# A nanobody against a Lactobacillaceae acyltransferase

A tryptophan sits on a strand of this Lactobacillaceae acyltransferase, at a site bordered by helices and loops. Every binding verdict here comes from scoring predicted structures, so neither shapes nor outcomes are measured.

The target sequence is MINLGTNGPPTKHDINSVLKTVGSKRQIFWINTRVPRHWQNTTNRLISQTAKKHANVHVVNWYRASKGHAGWFASDRVHVDLTGAIHYTHTLAAEIAKDLN

The starting nanobody is QVQLQESGGGLVQPGGSLRLSCSASGSDSIFPLMGWYRQALGKQRELVANIIIYGIEIYIDSVKGRFTISRDNAKNMVYLQMNSLKPEDTAVYFCNANELLGPLGGSFVLYWGQGTQVTVSS

The predicted pose of the binder on its target:
């Protein structure tokens, strides 16, 4: 299973380090999370705040896209299954197409 | 840094075939997600096909059964075999690679090629 941001919120140090390494010319697509964890909303808010501050950071709203789709998740309700991976990829691709135009 | 280079575009008649190739250089990383997008004149860039590192292939409906995406992880290559081409497949085709940013789970940096023109015309 690919790590899809299910280990809790990153620190601001981690965010700043990644932004410095990537620079402002490359586009970052950050997929928010749907997990049955107390830190979900904090993580998603941090993602949105980072995108608001940095023009090269784009939110991919997986939280909204996956609403009502328990069948897209593995039995742990955290990681996507095969169907979920397909929809996860489509959600990312749709945002990429939207934000590059 | 990472550079993507497409090849294999050209002019073909309806019903013809083309094979697009894309090489990624400047990184030893294997990309979790690679794919092909296309942009027809006057339209937005749209997904054509993606392939995940585990080999799962994802296609838009209009190309299912006609296009096949594949990858060679050892060479950091992605391919698009396009069969039964139609005039509506005419577009610039862009290779895309998505690099996962380790400390920021669920975040990707995108790399794009410069594009290769595919024209399907009689």
């Amino acid at each position: 299973m690919i790590n899809l941001g299910t280990n809790g919120p990153p620190t601001k140090h981690d965010i700043n380090s990644v932004l410095k390494t990537v620079g402002s010319k490359r586009q970052i697509f950050w997929i928010n999370t749907r997990v049955p964890r107390h830190w979900q909303n904090t993580t998603n808010r941090l993602i949105s705040q980072t995108a608001k501050k940095h023009a090269n950071v784009h939110v991919v709203n997986w939280y909204r896209a996956s609403k009502g789709h328990a069948g897209w998740f593995a039995s742990d309700r955290v990681h996507v299954d095969l169907t979920g991976a397909i929809h996860y990829t489509h959600t990312l691709a749709a945002e990429i197409a939207k934000d590059l135009n | 840094q990472v550079q993507l280079q497409e090849s294999g575009g050209g002019l073909v008649q309806p019903g013809g075939s083309l094979r697009l190739s894309c090489s990624a250089s400047g990184s030893d990383s294997i990309f979790p997600l690679m794919g092909w997008y296309r942009q027809a004149l006057g339209k937005q860039r749209e997904l054509v096909a993606n392939i995940i590192i585990y080999g799962i292939e994802i296609y838009i409906d209009s190309v299912k059964g006609r296009f096949t995406i594949s990858r060679d992880n050892a060479k950091n290559m992605v391919y698009l075999q396009m069969n039964s081409l139609k005039p509506e497949d005419t577009a610039v085709y862009f290779c895309n690679a998505n690099e996962l940013l380790g400390p920021l789970g669920g975040s990707f940096v995108l790399y794009w090629g410069q594009g290769t023109q595919v024209t399907v015309s009689s």

Numbering runs sequentially along each chain, not by an antibody scheme. Substitutions are always in the binder, and each mutant is built on and compared with the template, the best design so far.

## CDR3 and its surroundings

Does p.Asn98Leu affect binding, given that this CDR3 asparagine only grazes target Leu92 and Ile96? It seems to: predicted binding improves, and the mutant becomes the template. Leucine settles against both helix residues, probably because a nonpolar side chain suits them better than an amide does.

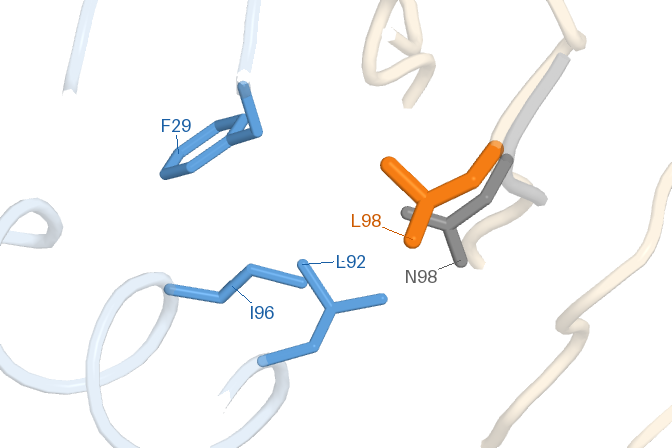
p.Asn98Leu beside target Phe29, Leu92 and Ile96, with the old side chain gray, the new one orange and the target's residues blue. The close-ups each come from a single predicted structure, whose polar contacts are dashed; only those that persist from model to model count as bonds in the text.

Binder Ile56 touches target Leu82, Pro103 touches Asp14 and Val18, and Phe108 and Leu110 pair with the target strand while contacting Ile31, Phe29 and Ile96. Would p.Ile56Phe, p.Pro103Lys, p.Phe108Tyr and p.Leu110Tyr together tighten or loosen the grip? Loosen it greatly, the prediction says, so the template stays. No reliable pose emerges. Crowding is plausible, but no single substitution can be blamed.

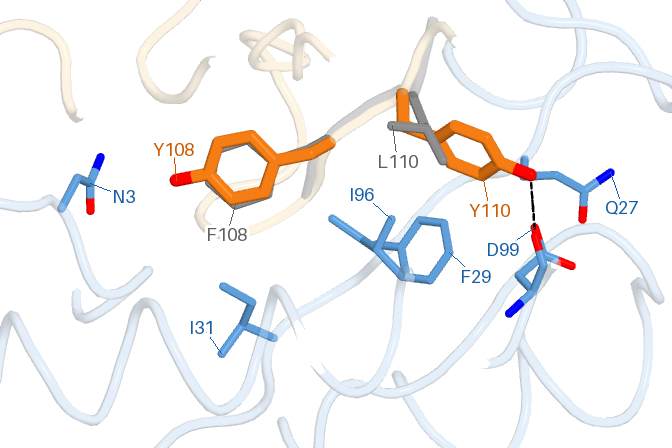
p.Phe108Tyr and p.Leu110Tyr near target Gln27, Phe29, Ile31 and Ile96.

Is p.Ser107Val, at a serine resting on target Trp30, tolerated without loss of affinity? Yes, predicted affinity is about unchanged, and the template is kept. Valine also rests on Trp30. Binder Phe108 reaches target Leu92 while binder Leu101 loses its contacts, so gains and losses may cancel.

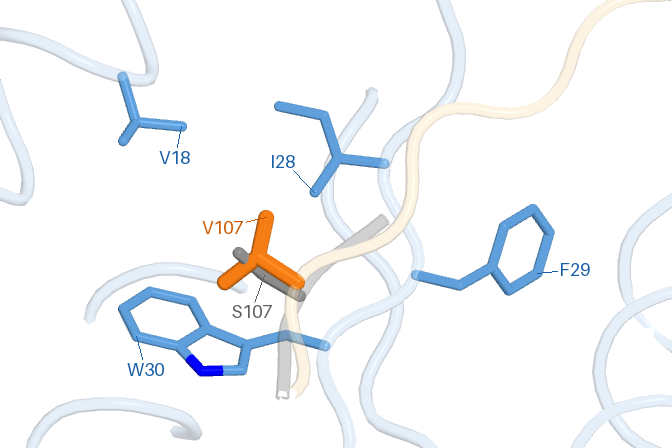
p.Ser107Val beside target Val18 and Trp30.

Does binding rise after p.Val109Gln, which replaces a valine lying against target Val22 and Arg26? No, predicted binding falls sharply, and the mutant is dropped. The model cannot place it with confidence. A flexible amide may be a poor match for this partly nonpolar spot.

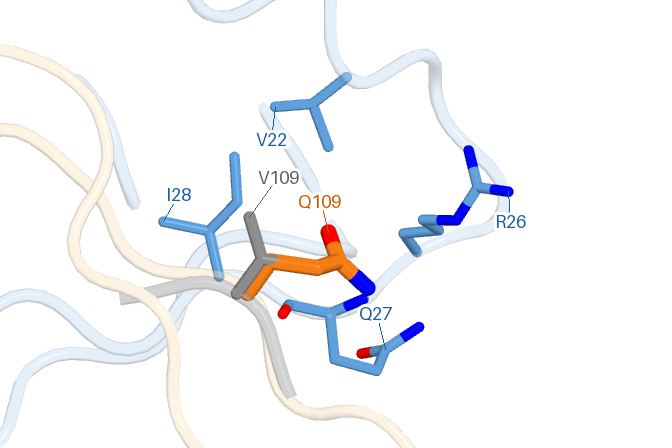
p.Val109Gln laid onto the earlier design's pose, near target Val22 and Arg26.

## CDR1, CDR2 and the tip of CDR3

Binder Leu33 meets target Thr89 and Leu92, Ile58 meets Thr89 and His90, Gly102 has no steady partner, and Gly105 hydrogen-bonds to Trp30 through its backbone. Do p.Leu33Asn, p.Ile58Val, p.Gly102Leu and p.Gly105His affect binding? They seem to: modelled binding improves, and all four carry forward. Val58 adds target Ile86, and His105 adds a hydrogen bond to target Asn7, while Asn33 and Leu102 make only glancing contact. Either addition could help, but neither is tested alone.

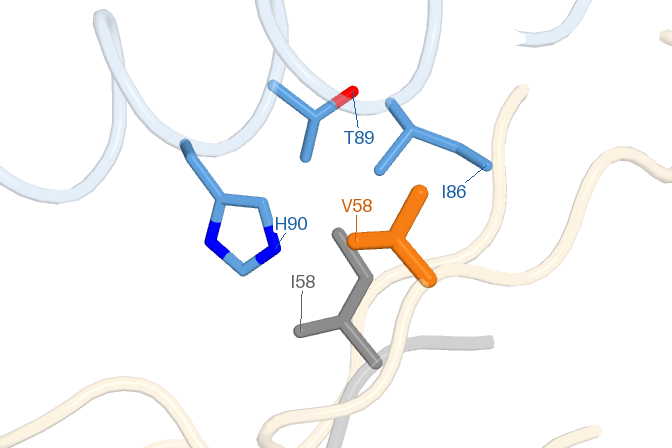
p.Ile58Val against target Ile86, Thr89 and His90.

Binder Leu104 nestles among target Asp14, Ile15, Val18 and Trp30, while Ile56 touches Leu82, Ser107 touches Trp30, and Val109 touches Val22 and Arg26. What would p.Ile56Trp, p.Leu104Ile, p.Ser107Asp and p.Val109Gly do to the grip? They are predicted to loosen it severely, and none is kept. With no trustworthy pose, the cause is uncertain, though a charge beside Trp30 and the missing valine side chain are both suspects.

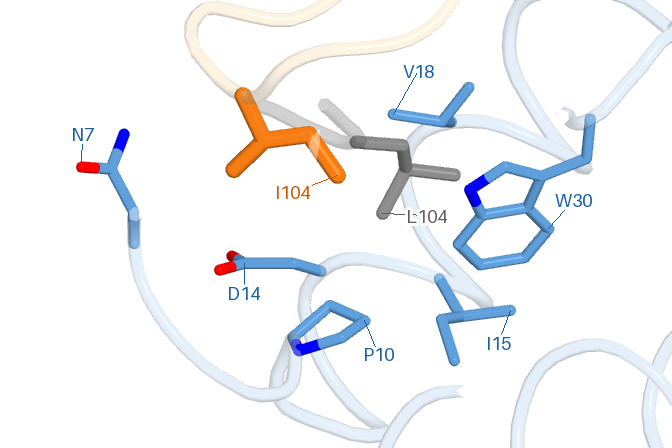
p.Leu104Ile laid onto the earlier design's pose, among target Asp14, Ile15, Val18 and Trp30.

Is p.Gly106Pro tolerated where the glycine shares a backbone hydrogen bond with target Ile31? Yes, computed affinity holds about level, and the template stands. Proline keeps the bond and lies against target Leu4, Gly5 and Ile31. Binder Pro103 and Leu104 slip off target Asp14, however, which may offset the gain.

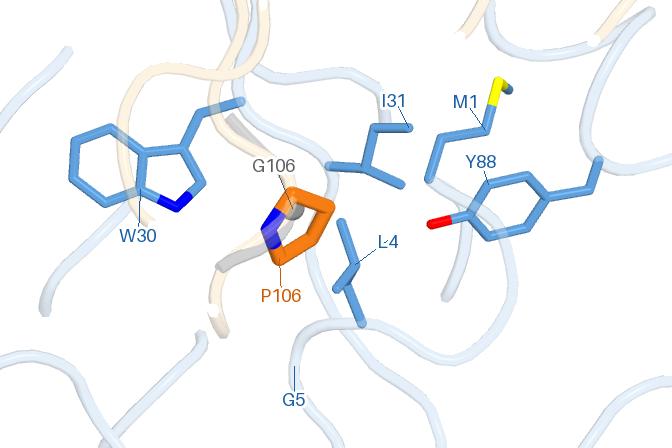
p.Gly106Pro beside target Leu4, Gly5 and Ile31.

Does binding rise after p.Leu104His, at the leucine held by target Asp14, Ile15, Val18 and Trp30? No, it falls in the prediction, and leucine stays. Histidine leaves that pocket to touch target Asn7 and form a backbone bond with Gly5, while binder His105 loses Asn7. Binder Leu102 moves toward the vacated surface, apparently without making up the loss.

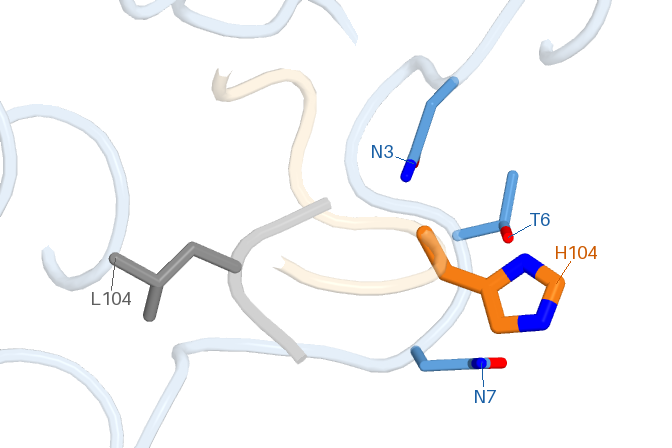
p.Leu104His near target Asn3, Thr6 and Asn7, with the old binder laid onto the new pose.

## The helix face and the paired strand

Binder Val58 covers target Ile86, Thr89 and His90, Ser107 meets Trp30, and Tyr111 brushes Arg26. Do p.Val58Ala, p.Ser107Thr and p.Tyr111Arg affect binding? They seem to: predicted binding weakens greatly, so the template remains. Thr107 keeps Trp30, but Ala58 loses Ile86, and Arg111 brings a positive charge close to target Arg26. Lost packing and repulsion may both contribute.

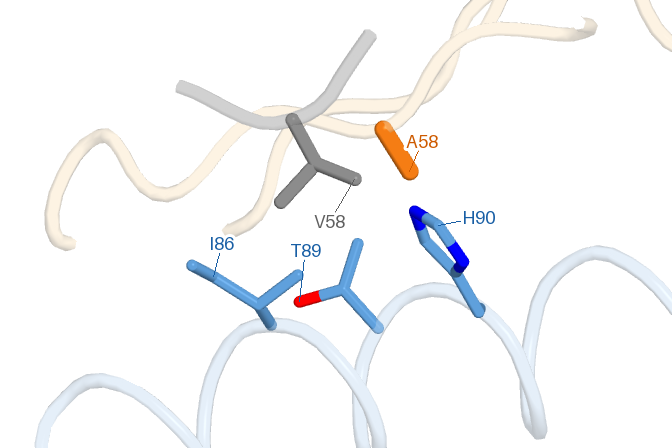
p.Val58Ala against target Ile86, Thr89 and His90.

Would p.Pro103Asn, p.Phe108Trp and p.Val109Met tighten or loosen the grip, when the old residues touch target Asp14, Phe29 and Ile31, and Val22 and Arg26, respectively? Loosen it, by the model's account, and they are set aside. Asn103 only skims the target, while Trp108 and Met109 keep the same partners. The contacts do little to explain the drop.

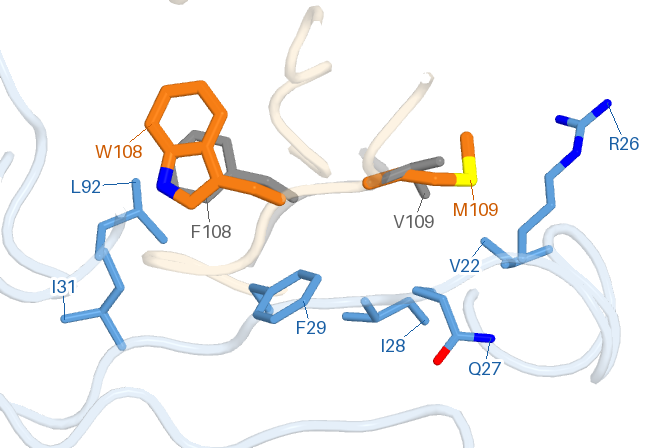
p.Phe108Trp and p.Val109Met near target Val22, Arg26, Phe29 and Ile31.

Binder Leu110 contacts target Phe29 and Ile96 and forms a backbone bond with Gln27, so is p.Leu110Ala tolerated? Yes, and predicted affinity even improves, making this the template. Alanine retains only Phe29, but the binder's framework gains: Arg45 and Trp112 hydrogen-bond to target Asp99, and Tyr37 reaches target Ala97. The smaller side chain may let the framework sit more favorably against the helix end.

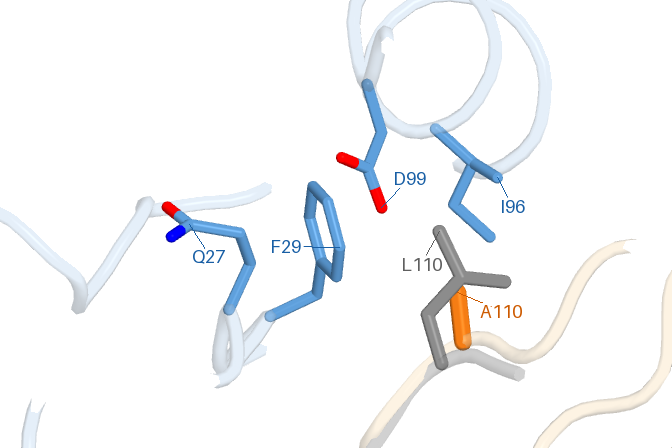
p.Leu110Ala among target Gln27, Phe29, Ile96 and Asp99.

Binder Val58 covers target Ile86, Thr89 and His90, Tyr59 grazes His90, Phe108 meets Phe29 and Ile31, and Tyr111 now hydrogen-bonds to Arg26. Does binding rise after p.Val58Ser, p.Tyr59Ser, p.Phe108Gln and p.Tyr111Asp? No, computed binding falls steeply, and the template is unchanged. Asp111 forms a salt bridge with target Arg26, but the serines scarcely engage the helix, Gln108 loses Ile31, and the framework's bonds to target Asp99 vanish. The charge pair apparently cannot repay these losses.

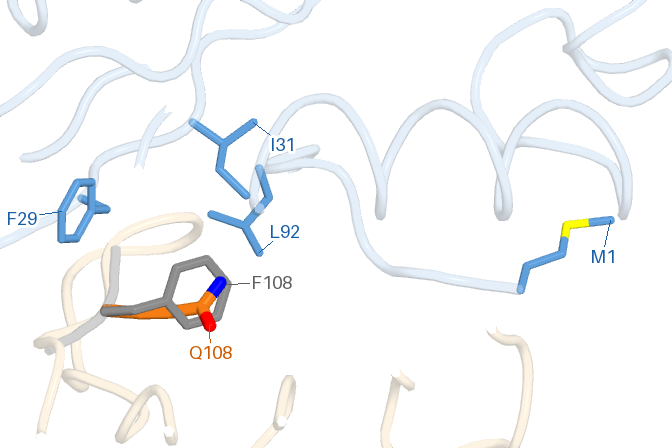
p.Phe108Gln near target Met1, Phe29, Ile31 and Leu92.

Does p.Val58Leu alone affect binding at the patch formed by target Ile86, Thr89 and His90? It seems to: predicted binding weakens, so valine stays. Leucine loses Ile86, and nearby binder Ile56 loses target Leu82. Shape probably matters here as well as hydrophobicity, since leucine branches farther from the backbone.

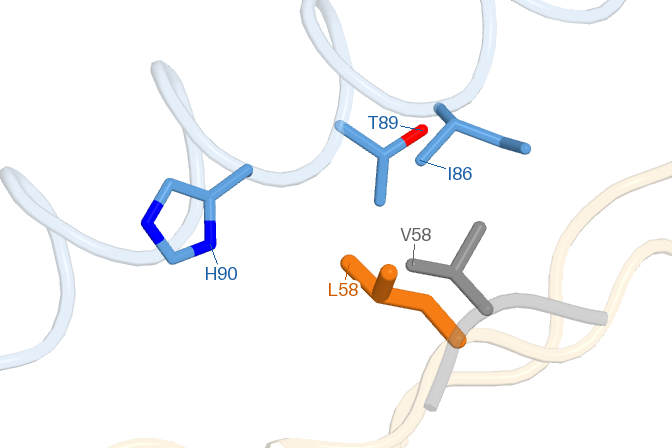
p.Val58Leu against target Ile86, Thr89 and His90.

Would p.Leu98Val, shortening the side chain that meets target Leu92 and Ile96, tighten or loosen the grip? Neither, the model suggests, and leucine is retained. Valine only brushes Ile96, so nonpolar character may matter more here than close contact.

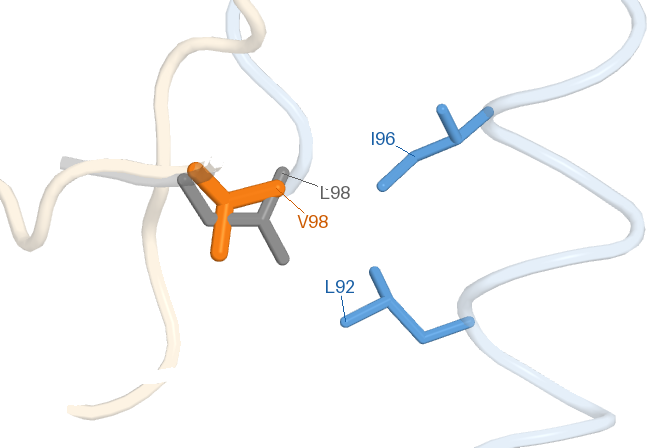
p.Leu98Val beside target Leu92 and Ile96.

## CDR3 around the tryptophan and along the strand

Binder Leu104 occupies the pocket by target Val18 and Trp30, Gly106 bonds to Ile31, and Ser107 rests on Trp30. Are p.Leu104His, p.Gly106Pro and p.Ser107Val tolerated together? Yes, and modelled affinity even improves, so all three enter the template. His104 forms a backbone bond with target Gly5, Pro106 lies against Leu4, Gly5 and Ile31, and Val107 spans Val18 and Trp30. None helped alone on earlier templates. Proline may brace the rearranged loop while valine covers surface that Leu104 vacates, though the changed template could also matter.

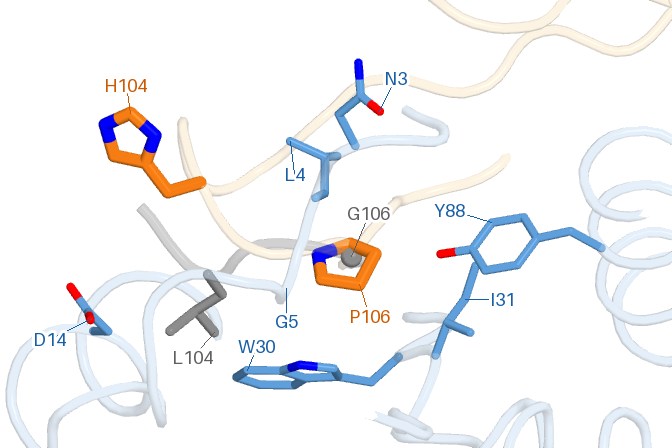
p.Gly106Pro and p.Leu104His near target Leu4, Gly5, Trp30 and Ile31.

Does binding rise after p.Phe108Trp, where the phenylalanine touches target Met1 and Ile31 and pairs with Phe29? No, predicted binding falls, and phenylalanine stays. Tryptophan trades Met1 for Leu92, and binder Leu101 and Leu102 lose packing despite new hydrogen bonds from His104 and His105. The larger ring may displace the loop.

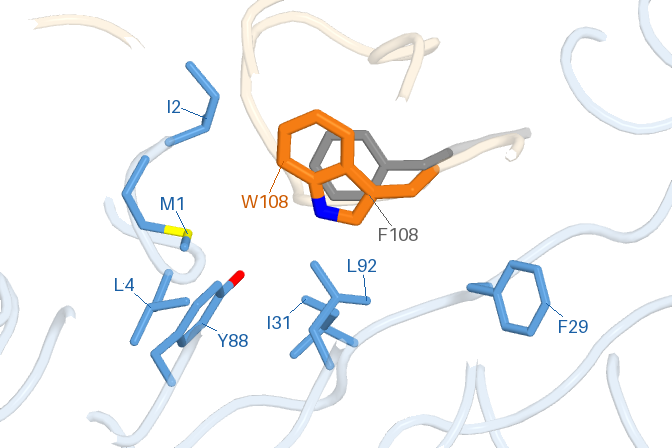
p.Phe108Trp among target Met1, Phe29, Ile31 and Leu92.

Does p.Pro106Leu affect binding, given that the proline sits against target Leu4, Gly5 and Ile31? It seems to: computed binding weakens, and proline is kept. Leucine has the same partners, but binder Leu100 loses target Leu4 and binder His104 loses its bond to Gly5. Proline's rigidity probably helps hold this version of the loop.

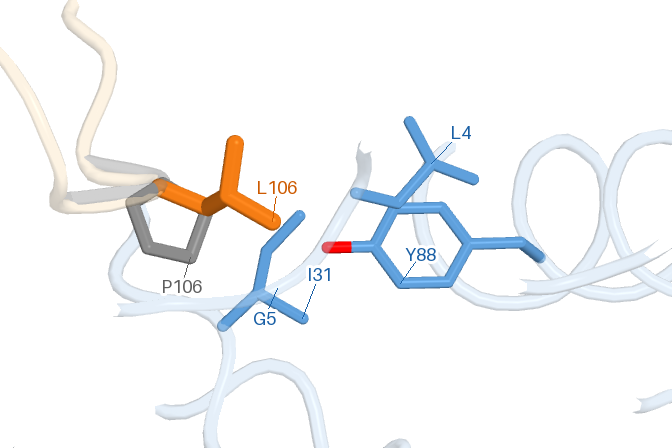
p.Pro106Leu beside target Leu4, Gly5 and Ile31.

Would p.Val109Tyr tighten or loosen the grip where the valine meets target Val22 and Arg26? Likely neither: predicted binding is about the same, and the template stands. Tyrosine keeps Arg26 and swaps Val22 for Ile28, so its ring may supply comparable nonpolar contact.

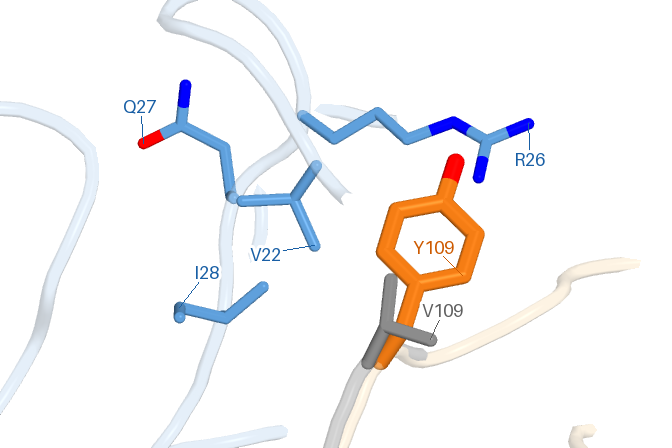
p.Val109Tyr among target Val22, Arg26 and Ile28.

## The whole interface

The best design overall carries p.Leu33Asn, p.Ile58Val, p.Asn98Leu, p.Gly102Leu, p.Leu104His, p.Gly105His, p.Gly106Pro, p.Ser107Val and p.Leu110Ala. It is predicted to bind far better than the starting nanobody, with a confidently modelled interface.

Its sequence is QVQLQESGGGLVQPGGSLRLSCSASGSDSIFPNMGWYRQALGKQRELVANIIIYGIEVYIDSVKGRFTISRDNAKNMVYLQMNSLKPEDTAVYFCNALELLLPHHPVFVAYWGQGTQVTVSS

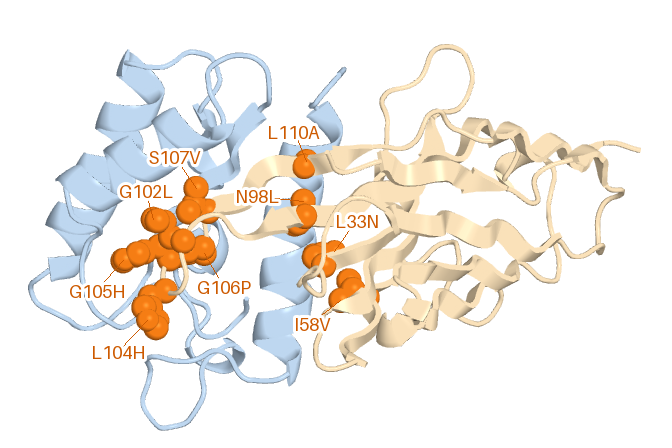
The final complex, with the target pale blue, the binder pale orange and side chains that differ from the start as orange spheres.

The predictions favor a CDR3 that pairs its backbone with target Phe29 and Ile31 and covers the surrounding nonpolar surface. Binder Leu101, Leu102 and Val107 cover the region around target Val18 and Trp30, with Pro106 and His104 favored as a set with Val107. Position 108 prefers phenylalanine to tryptophan, and 109 accepts valine or tyrosine.

Along the target helix, the model favors valine over leucine at binder position 58, leucine or valine at 98, and a small side chain at 110, with framework Tyr37 and Trp112 meeting the helix end.

The predictions argue against glutamine at 109, leucine in place of Pro106, and histidine at 104 without its partners. Less certainly, because the evidence comes from combined substitutions, they discourage alanine or serine at 58, bulky aromatics at 56, and a positive charge facing target Arg26.